A workshop on one binder for a nucleotidyltransferase family protein

The target is a nucleotidyltransferase family protein from an Acidimicrobiaceae bacterium, and the sequence used here may be a single domain of it.

Target sequence: MAEAVCVLAAGVGSRFKGSTPKLRTIFRGKELVRWSLEAALAVPAEEHFVVVGGTEIGDLIPKGFEVLENDRYQSGMASSVMVAIEEARLKGLNAITIGLGDQPGIDARCWTSVFVSRTSPITVATYDGKRRNPVRLAESVWGLMPAVGDLGARELISSHPELVAEVACDAEPFDIDTLEDLEIWR

Starting binder, a 63-residue minibinder: MSEEEREREERFREMIIEAIGLMMKLDDFDGLPKAANALVLLAKGEKDEAEKLAEEVIEELKQ

Here is the predicted structure of the unmutated complex.
Amino acid sequence: MAEAVCVLAAGVGSRFKGSTPKLRTIFRGKELVRWSLEAALAVPAEEHFVVVGGTEIGDLIPKGFEVLENDRYQSGMASSVMVAIEEARLKGLNAITIGLGDQPGIDARCWTSVFVSRTSPITVATYDGKRRNPVRLAESVWGLMPAVGDLGARELISSHPELVAEVACDAEPFDIDTLEDLEIWR
Amino acid sequence: MSEEEREREERFREMIIEAIGLMMKLDDFDGLPKAANALVLLAKGEKDEAEKLAEEVIEELKQ
């Protein structure tokens, strides 16, 4: 059984008004995106992806990541999710766990807890009972659409009475979206 | 399966991915169980209800 973890890092950070691109801005001693990349890299997945687009971050990506370019990043987050899922499908993987490059407070323990959860085809982290990133999507979910939905979905439903599982995490889930966020979370 | 049915299923897939992308961007998966129910409805052959539910999730996320 082979799975990937994936960091979505294709956005330009339009709400971030600093002179340095958001993902390259120093946060707690290193570039913002490196926190998420290093946490995801520590997960014992067979593959590690990073989806890039609007910001040049290639020099910040540790060895071990496969870089996936999203030329359609301006159309929204869904285009980056699709790039990640399509690569996982092409590699014949069984699941993908996806999180964001601008959430430095989500640590490797949380990523790993979501990654190892196999009780349902969809697993999401919770923080004080609230469902947040990261999310794990098993191949059965990617395959429900289109044609697989007739047969594969019936087997999925009968063997997984709940499609969504939750894994509680102790991390403090925050985004860095603005310069003010840097001050608040410094 | 007809070409029309194939296009309909692809459109549904796009709606689910759109919903997931919006939830990830908002860092709020409160709508995830509802999106999962849309997948269940599709699997049972209730395509109209599945699409309606997926559209509701997307509309709620865009508000």
């Amino acid at each position: 059984m082979a799975e990937a973890v994936c960091v979505l890092a294709a956005g330009v950070g339009s709400r971030f008004k600093g002179s340095t691109p958001k993902l390259r801005t120093i946060f707690r001693g290193k570039e913002l995106v490196r926190w998420s990349l290093e946490a995801a890299l520590a997960v014992p997945a067979e593959e590690h992806f990073v989806v890039v687009g609007g910001t040049e971050i290639g020099d910040l990506i540790p060895k071990g990541f496969e870089v996936l370019e999203n030329d359609r990043y301006q159309s929204g987050m869904a285009s980056s999710v699709m790039v990640a899922i399509e690569e996982a499908r092409l590699k014949g993987l069984n699941a993908i766990t996806i999180g964001l490059g601008d959430q430095p407070g989500i640590d490797a323990r949380c990523w790993t807890s979501v990654f190892v959860s196999r009780t349902s085809p969809i697993t999401v982290a919770t923080y004080d009972g609230k469902r947040r990133n990261p999310v794990r999507l098993a191949e059965s979910v990617w395959g429900l659409m289109p044609a697989v939905g007739d047969l594969g979905a019936r087997e999925l439903i009968s063997s997984h009475p709940e499609l969504v599982a939750e894994v509680a995490c102790d991390a403090e889930p925050f985004d860095i979206d603005t310069l003010e966020d840097l001050e608040i979370w410094r | 399966m007809s070409e029309e049915e194939r296009e309909r299923e692809e459109r549904f897939r796009e709606m689910i991915i759109e919903a997931i992308g919006l939830m990830m961007k908002l860092d709020d998966f409160d709508g995830l169980p509802k999106a999962a129910n849309a997948l269940v409805l599709l699997a049972k052959g209730e395509k109209d209800e599945a699409e309606k539910l997926a559209e509701e999730v997307i509309e709620e996320l865009k508000q």

The structures and binding outcomes below are all computed predictions, not laboratory measurements.

Q: Trial 1 makes two substitutions in the starting design, which serves as the first baseline. I17, in the binder's helix 1, rests against the target's A78, V81 and M82. L32, in helix 2, covers the target's I122, V124 and V164. Would you be so kind as to tell me whether the I17Y, L32R variant binds the target more tightly or more loosely than the baseline does?

A: Much more loosely, unfortunately, according to the prediction, so the baseline stays as it is. Neither new side chain is placed reliably by the model, so there are no contacts to explain the result. Arginine's charge is probably a poor match for the nonpolar patch that L32 covers, but the two substitutions are not separated.

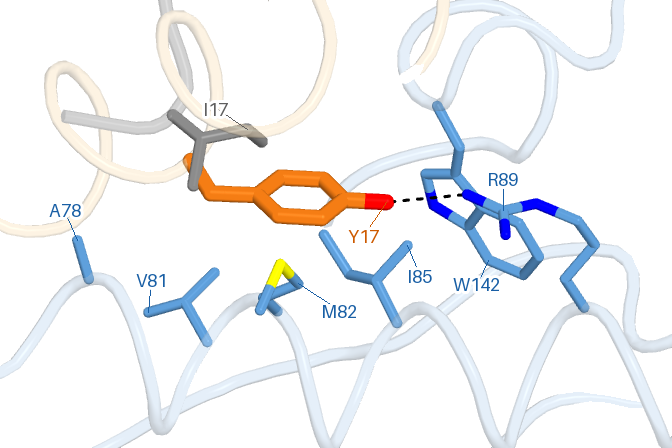
I17Y in the binder, with the old side chain in gray, the new one in orange and target residues including A78, V81 and M82 in blue. Throughout, dashed lines are the polar contacts of just the one model drawn; only those that persist from model to model count as bonds in the text.

Q: Trial 2 pairs E18K with F29Y. E18, in helix 1, makes only slight contact with the target's A78. F29, in the loop between helices 1 and 2, lies against the target's V124, R131, R132, N133 and V135, and its backbone hydrogen-bonds with the backbone of R131. Is the pair harmful or helpful?

A: Harmful, apparently, with a large predicted loss, and the baseline is unchanged. The model gives no dependable position for either new residue. The contacts therefore don't explain the result, and the blame can't be assigned to one substitution.

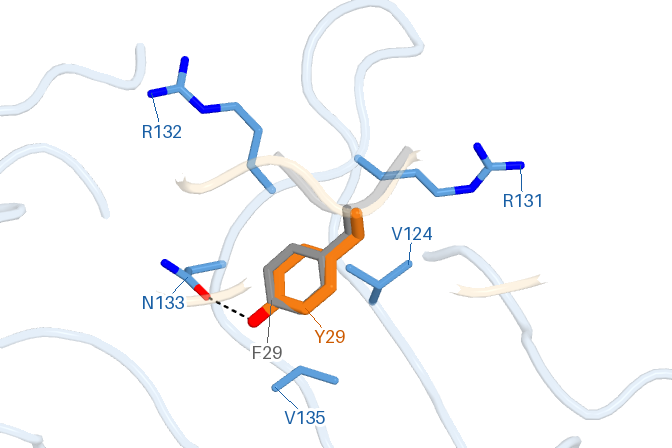
F29Y in the binder, shown with the target's V124, R131, R132, N133 and V135.

Q: Trial 3 is a single substitution, A43E. A43, in helix 2, just grazes the target's R154 and I157. Is A43E expected to increase the affinity of the binder for the target?

A: No; a large decrease is expected, and the baseline keeps its alanine. The new E43 does form a salt bridge with the target's R154, but in the prediction this doesn't pay for the change. One possible reason is the cost of placing a charged side chain beside nonpolar I157.

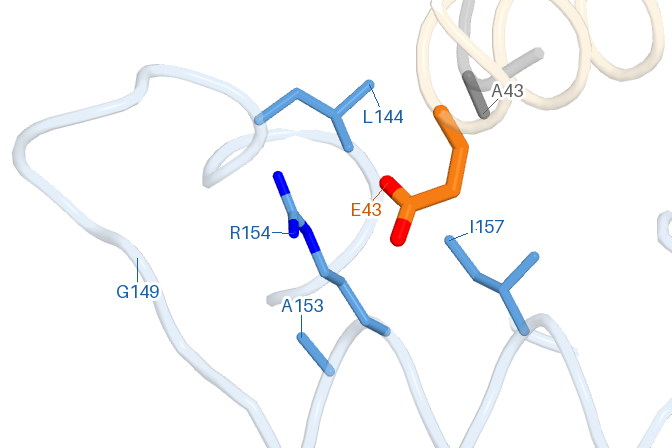
A43E in the binder, shown with target residues including A153, R154 and I157.

Q: Trial 4 is D27F. D27, in the loop, is busy: its side chain hydrogen-bonds to the target's Q103 and N133 and to the backbone of N133, and it forms a salt bridge with R132. It also sits near D175, which carries the same charge. Would you be so kind as to tell me whether the D27F variant binds the target more tightly or more loosely than the baseline does?

A: Far more loosely, unfortunately, as the model sees it, so D27 stays in the baseline. F27 has no reliable modelled position. The likely reason is that phenylalanine's side chain can replace neither the salt bridge nor the hydrogen bonds.

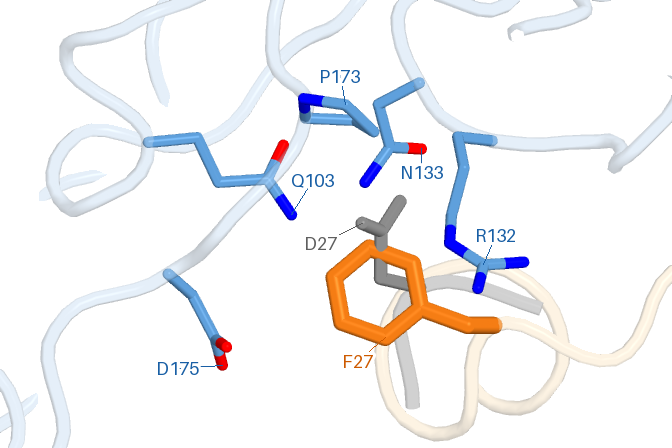
D27F in the binder, shown with the target's Q103, R132, N133, P173 and D175.

Q: Trial 5 combines F29Q with A43M. F29 still lies against the target's V124, R131, R132, N133 and V135, with its backbone paired to R131, and A43 still touches R154 and I157 lightly. Is the combination harmful or helpful?

A: Harmful, apparently, and by a wide predicted margin; neither substitution is kept. No trustworthy contacts are modelled for Q29 or M43. Losing the aromatic ring at position 29 may contribute, though A43M could be responsible as well.

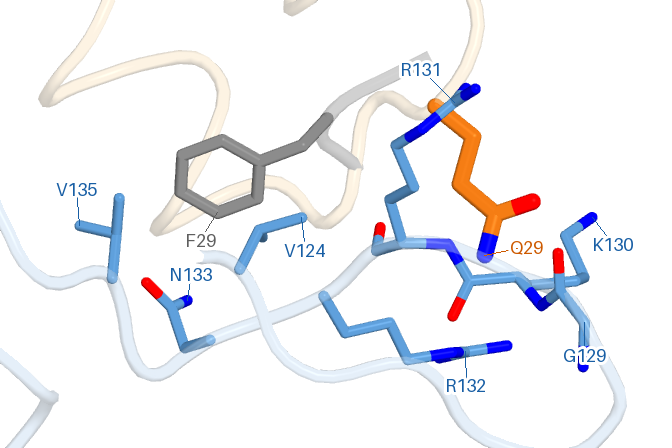
F29Q in the binder, laid onto the earlier design's pose, with target residues including V124, R131, R132 and V135.

Q: Trial 6 brings in G21F and M24N, both in helix 1. G21 brushes the target's M77, A78 and V81. M24 nestles among L8, I98, G99, L100, N133 and V135, and its backbone hydrogen-bonds to N133. Is the G21F, M24N variant expected to increase the affinity of the binder for the target?

A: No; a large decrease is expected, and the baseline remains the starting design. Neither new residue is positioned with confidence. Asparagine is more polar than methionine and probably suits the nonpolar surroundings less well, but bulky F21 may be just as much to blame.

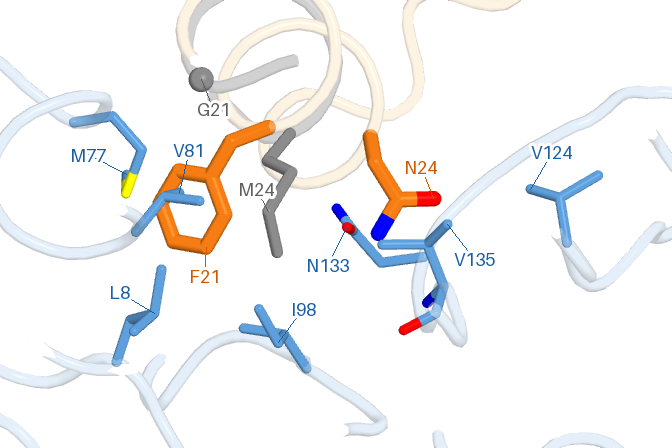
M24N and G21F in the binder, laid onto the earlier design's pose, with target residues including L8, M77, V81 and I98.

Q: Trial 7 tests position 24 alone, with M24Y. As before, M24 sits among the target's L8, I98, G99, L100, N133 and V135, and its backbone bonds to N133. Would you be so kind as to tell me whether the M24Y variant binds the target more tightly or more loosely than the baseline does?

A: Much more loosely, unfortunately, in the prediction, so M24 stays. Y24 touches L8, M77, V81, I98, L100 and V135, and its side chain hydrogen-bonds to the backbone of I98. The backbone bond to N133 is gone, however, and the binder's I20 and K25 lose their contacts with L137 and M77. Tyrosine's bulk may be what disturbs these neighbors.

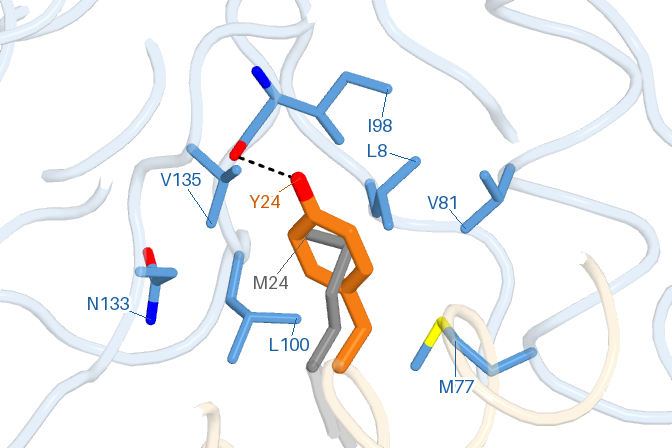
M24Y in the binder, shown with target residues including L8, I98, L100 and N133.

Q: Trial 8 joins G21A to A43E. G21 lightly touches the target's M77, A78 and V81, and A43 does the same with R154 and I157. Is the pair harmful or helpful?

A: Harmful, apparently, with another large predicted loss, and the baseline doesn't move. Neither new side chain has a dependable pose. A43E alone has already been predicted to do great damage, so G21A can't be judged from this pair.

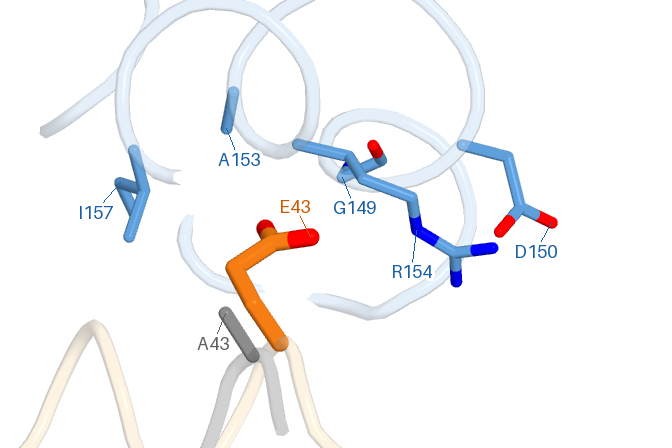
A43E in the binder, shown with the target's G149, D150, A153, R154 and I157.

Q: Trial 9 is the single substitution E9F. E9, near the start of helix 1, lies close to the target's D150, so two negative charges face each other. Is E9F expected to increase the affinity of the binder for the target?

A: Yes, an increase is expected, and F9 joins the baseline. The new ring rests against the target's M145. The likely gain is twofold: a repulsion between like charges disappears, and a nonpolar contact takes its place.

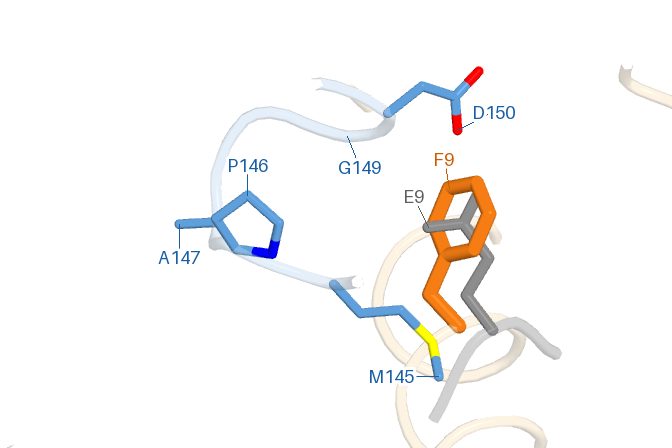
E9F in the binder, shown with the target's M145, P146, A147, G149 and D150.

Q: Trial 10 adds G31L and A36M, both in helix 2. G31 has no steady contact with the target, while A36 touches L163. Would you be so kind as to tell me whether the G31L, A36M variant binds the target more tightly or more loosely than the baseline does?

A: More tightly, the model predicts, and both substitutions are carried forward. M36 reaches I122, L163 and V164, while L31 still has no steady contact with the target. The longer nonpolar side chain at position 36 plausibly helps, but the share owed to G31L is unknown.

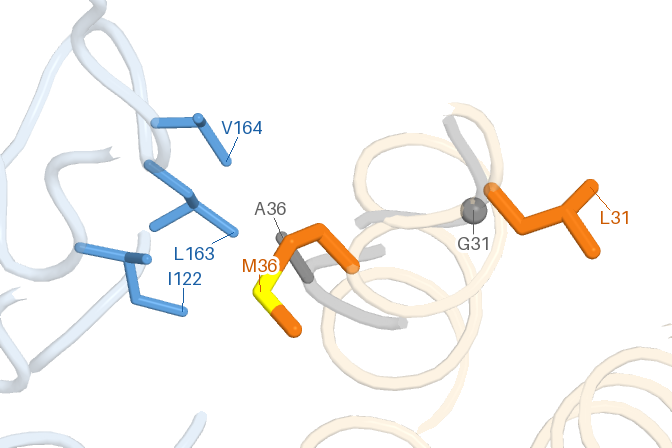
A36M and G31L in the binder, shown with the target's I122, L163 and V164.

Q: Trial 11 makes the substitutions R13Y and F29Y. R13, in helix 1, hydrogen-bonds through its side chain to the backbone of the target's W142. F29 lies against V124, R131, R132, N133 and V135, with its backbone paired to R131. Is the combination harmful or helpful?

A: Helpful, apparently; the prediction improves, and both tyrosines enter the baseline. Y13 rests against the target's M145 and P146. Y29 keeps all of F29's contacts and adds a hydrogen bond to N133. Tyrosine's mix of ring and hydroxyl may suit both places, but the trial doesn't show which one matters more.

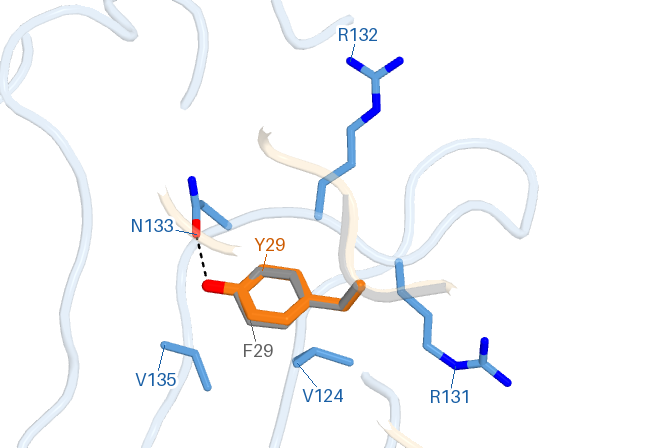
F29Y in the binder, shown with the target's V124, R131, R132, N133 and V135.

Q: Trial 12 puts phenylalanine back with Y29F and adds P33D. Y29 has the contacts just described, including the hydrogen bond to N133. P33, in helix 2, rests against the target's R131. Is the Y29F, P33D variant expected to increase the affinity of the binder for the target?

A: No; a large decrease is expected, and Y29 and P33 remain in the baseline. D33 gains a salt bridge with R131. F29 keeps its packing but loses the hydrogen bond to N133 and the backbone pairing with R131. Those losses may outweigh the new salt bridge, though the two substitutions can't be told apart.

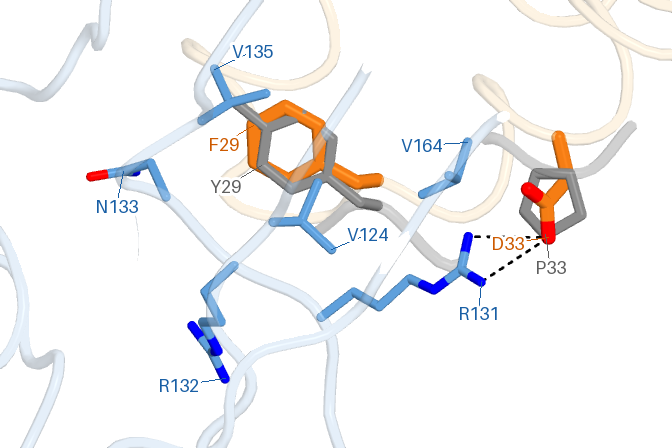
Y29F and P33D in the binder, shown with target residues including V124, R131, R132 and N133.

Q: Trial 13 combines Y13R with I17A. In the current baseline, Y13 covers the target's M145 and P146, and I17 touches M82. Would you be so kind as to tell me whether the Y13R, I17A variant binds the target more tightly or more loosely than the baseline does?

A: Far more loosely, unfortunately, by the model's estimate, and the baseline stands. R13 hydrogen-bonds to the backbone of G143, M145 and G149, and A17 now meets M145 and P146. Meanwhile the binder's F9 loses its contacts with M145, P146 and G149. Losing that aromatic contact is a likely part of the cost, whichever substitution causes it.

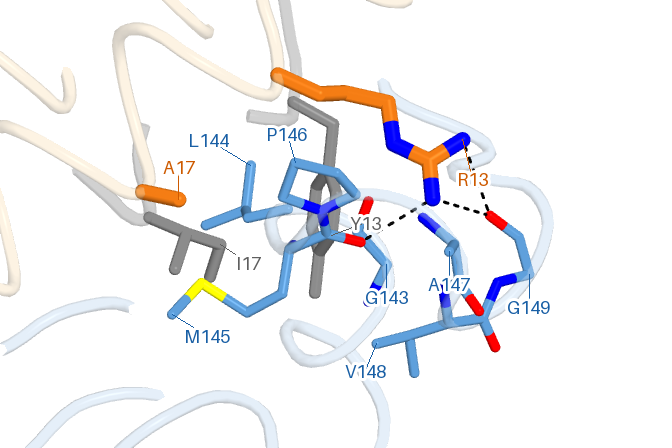
Y13R and I17A in the binder, shown with target residues including G143, M145, P146 and G149.

Q: Trial 14 replaces two loop neighbors, with Y29A and D30Y. Y29 covers V124, R131, R132, N133 and V135 on the target and bonds to N133, while D30 forms a salt bridge with R131. Is the pair harmful or helpful?

A: Harmful, apparently, with a large predicted loss, so both original residues stay. No reliable contacts are modelled for A29 or Y30. The pair removes both a ring and a negative charge, and either loss could plausibly hurt beside the target's arginines.

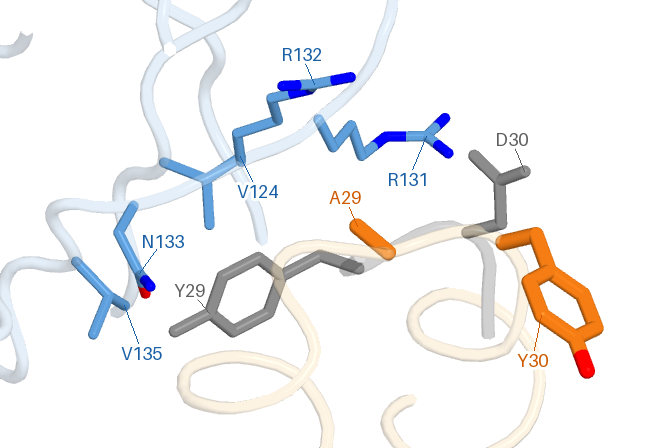
Y29A and D30Y in the binder, laid onto the earlier design's pose, with the target's V124, R131, R132, N133 and V135.

Q: Trial 15 pairs Y29F with A43E. Y29 has the same contacts as in trial 14, and A43 now rests against the target's A153, R154 and I157. Is the Y29F, A43E variant expected to increase the affinity of the binder for the target?

A: No; a large decrease is expected, and the baseline is kept. F29 holds its packing and its backbone pairing with R131 but lacks the hydrogen bond to N133. E43 forms a salt bridge with R154 and loses touch with A153 and I157. Since A43E is predicted to be very costly by itself, it probably accounts for much of the loss.

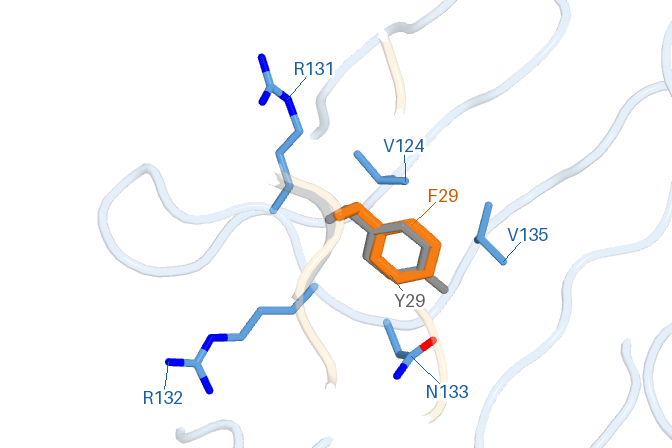
Y29F in the binder, shown with the target's V124, R131, R132, N133 and V135.

The best design overall is therefore the baseline left by trial 11, which carries E9F, R13Y, F29Y, G31L and A36M. It is predicted to bind far better than the starting design.

Final binder: MSEEERERFERFYEMIIEAIGLMMKLDDYDLLPKAMNALVLLAKGEKDEAEKLAEEVIEELKQ

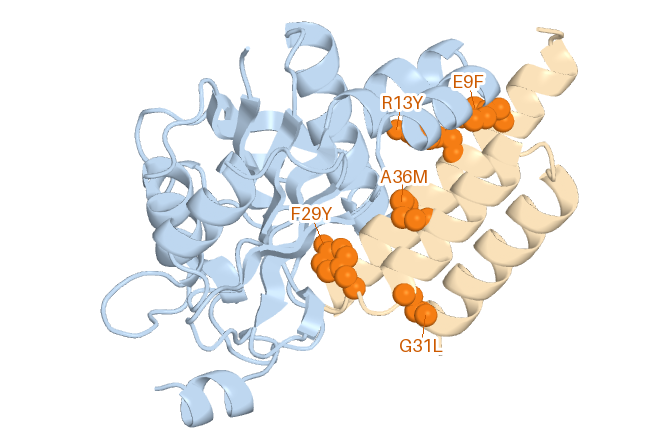
The whole final complex, with the target in pale blue, the binder in pale orange and the side chains that differ from the start as orange spheres.

What does this target want from a binder? Around its M145 and P146, the predictions favor aromatic side chains. F9 earns its place alone, and a negative charge is best avoided there because D150 is close by. Y13 also looks suitable, though it is only ever tested in company.

In the middle of helix 1, M24 fills a nonpolar pocket formed by the target's L8, M77, V81, I98 and L100. Tyrosine is predicted to be much worse there, and asparagine fails alongside G21F. I17 is best left nonpolar and of middling size, a cautious lesson because both its tyrosine and alanine variants come paired with other changes.

The loop needs charge and a ring. D27 answers the target's R132, Q103 and N133, and replacing it with phenylalanine is predicted to be very costly. D30 pairs with R131, and its one replacement fails in a pair. Position 29 wants an aromatic residue beside R131 and R132. Tyrosine is in the best design, but its edge over phenylalanine is never isolated, and F29Y also appears in a losing pair.

In helix 2, the predictions favor nonpolar side chains at positions 32 and 36, facing the target's I122, L163 and V164, although neither is tested alone. Position 43 should stay small and uncharged: glutamate fails there every time, once by itself, even when it forms a salt bridge with R154. A new salt bridge is thus no guarantee of a better predicted binder.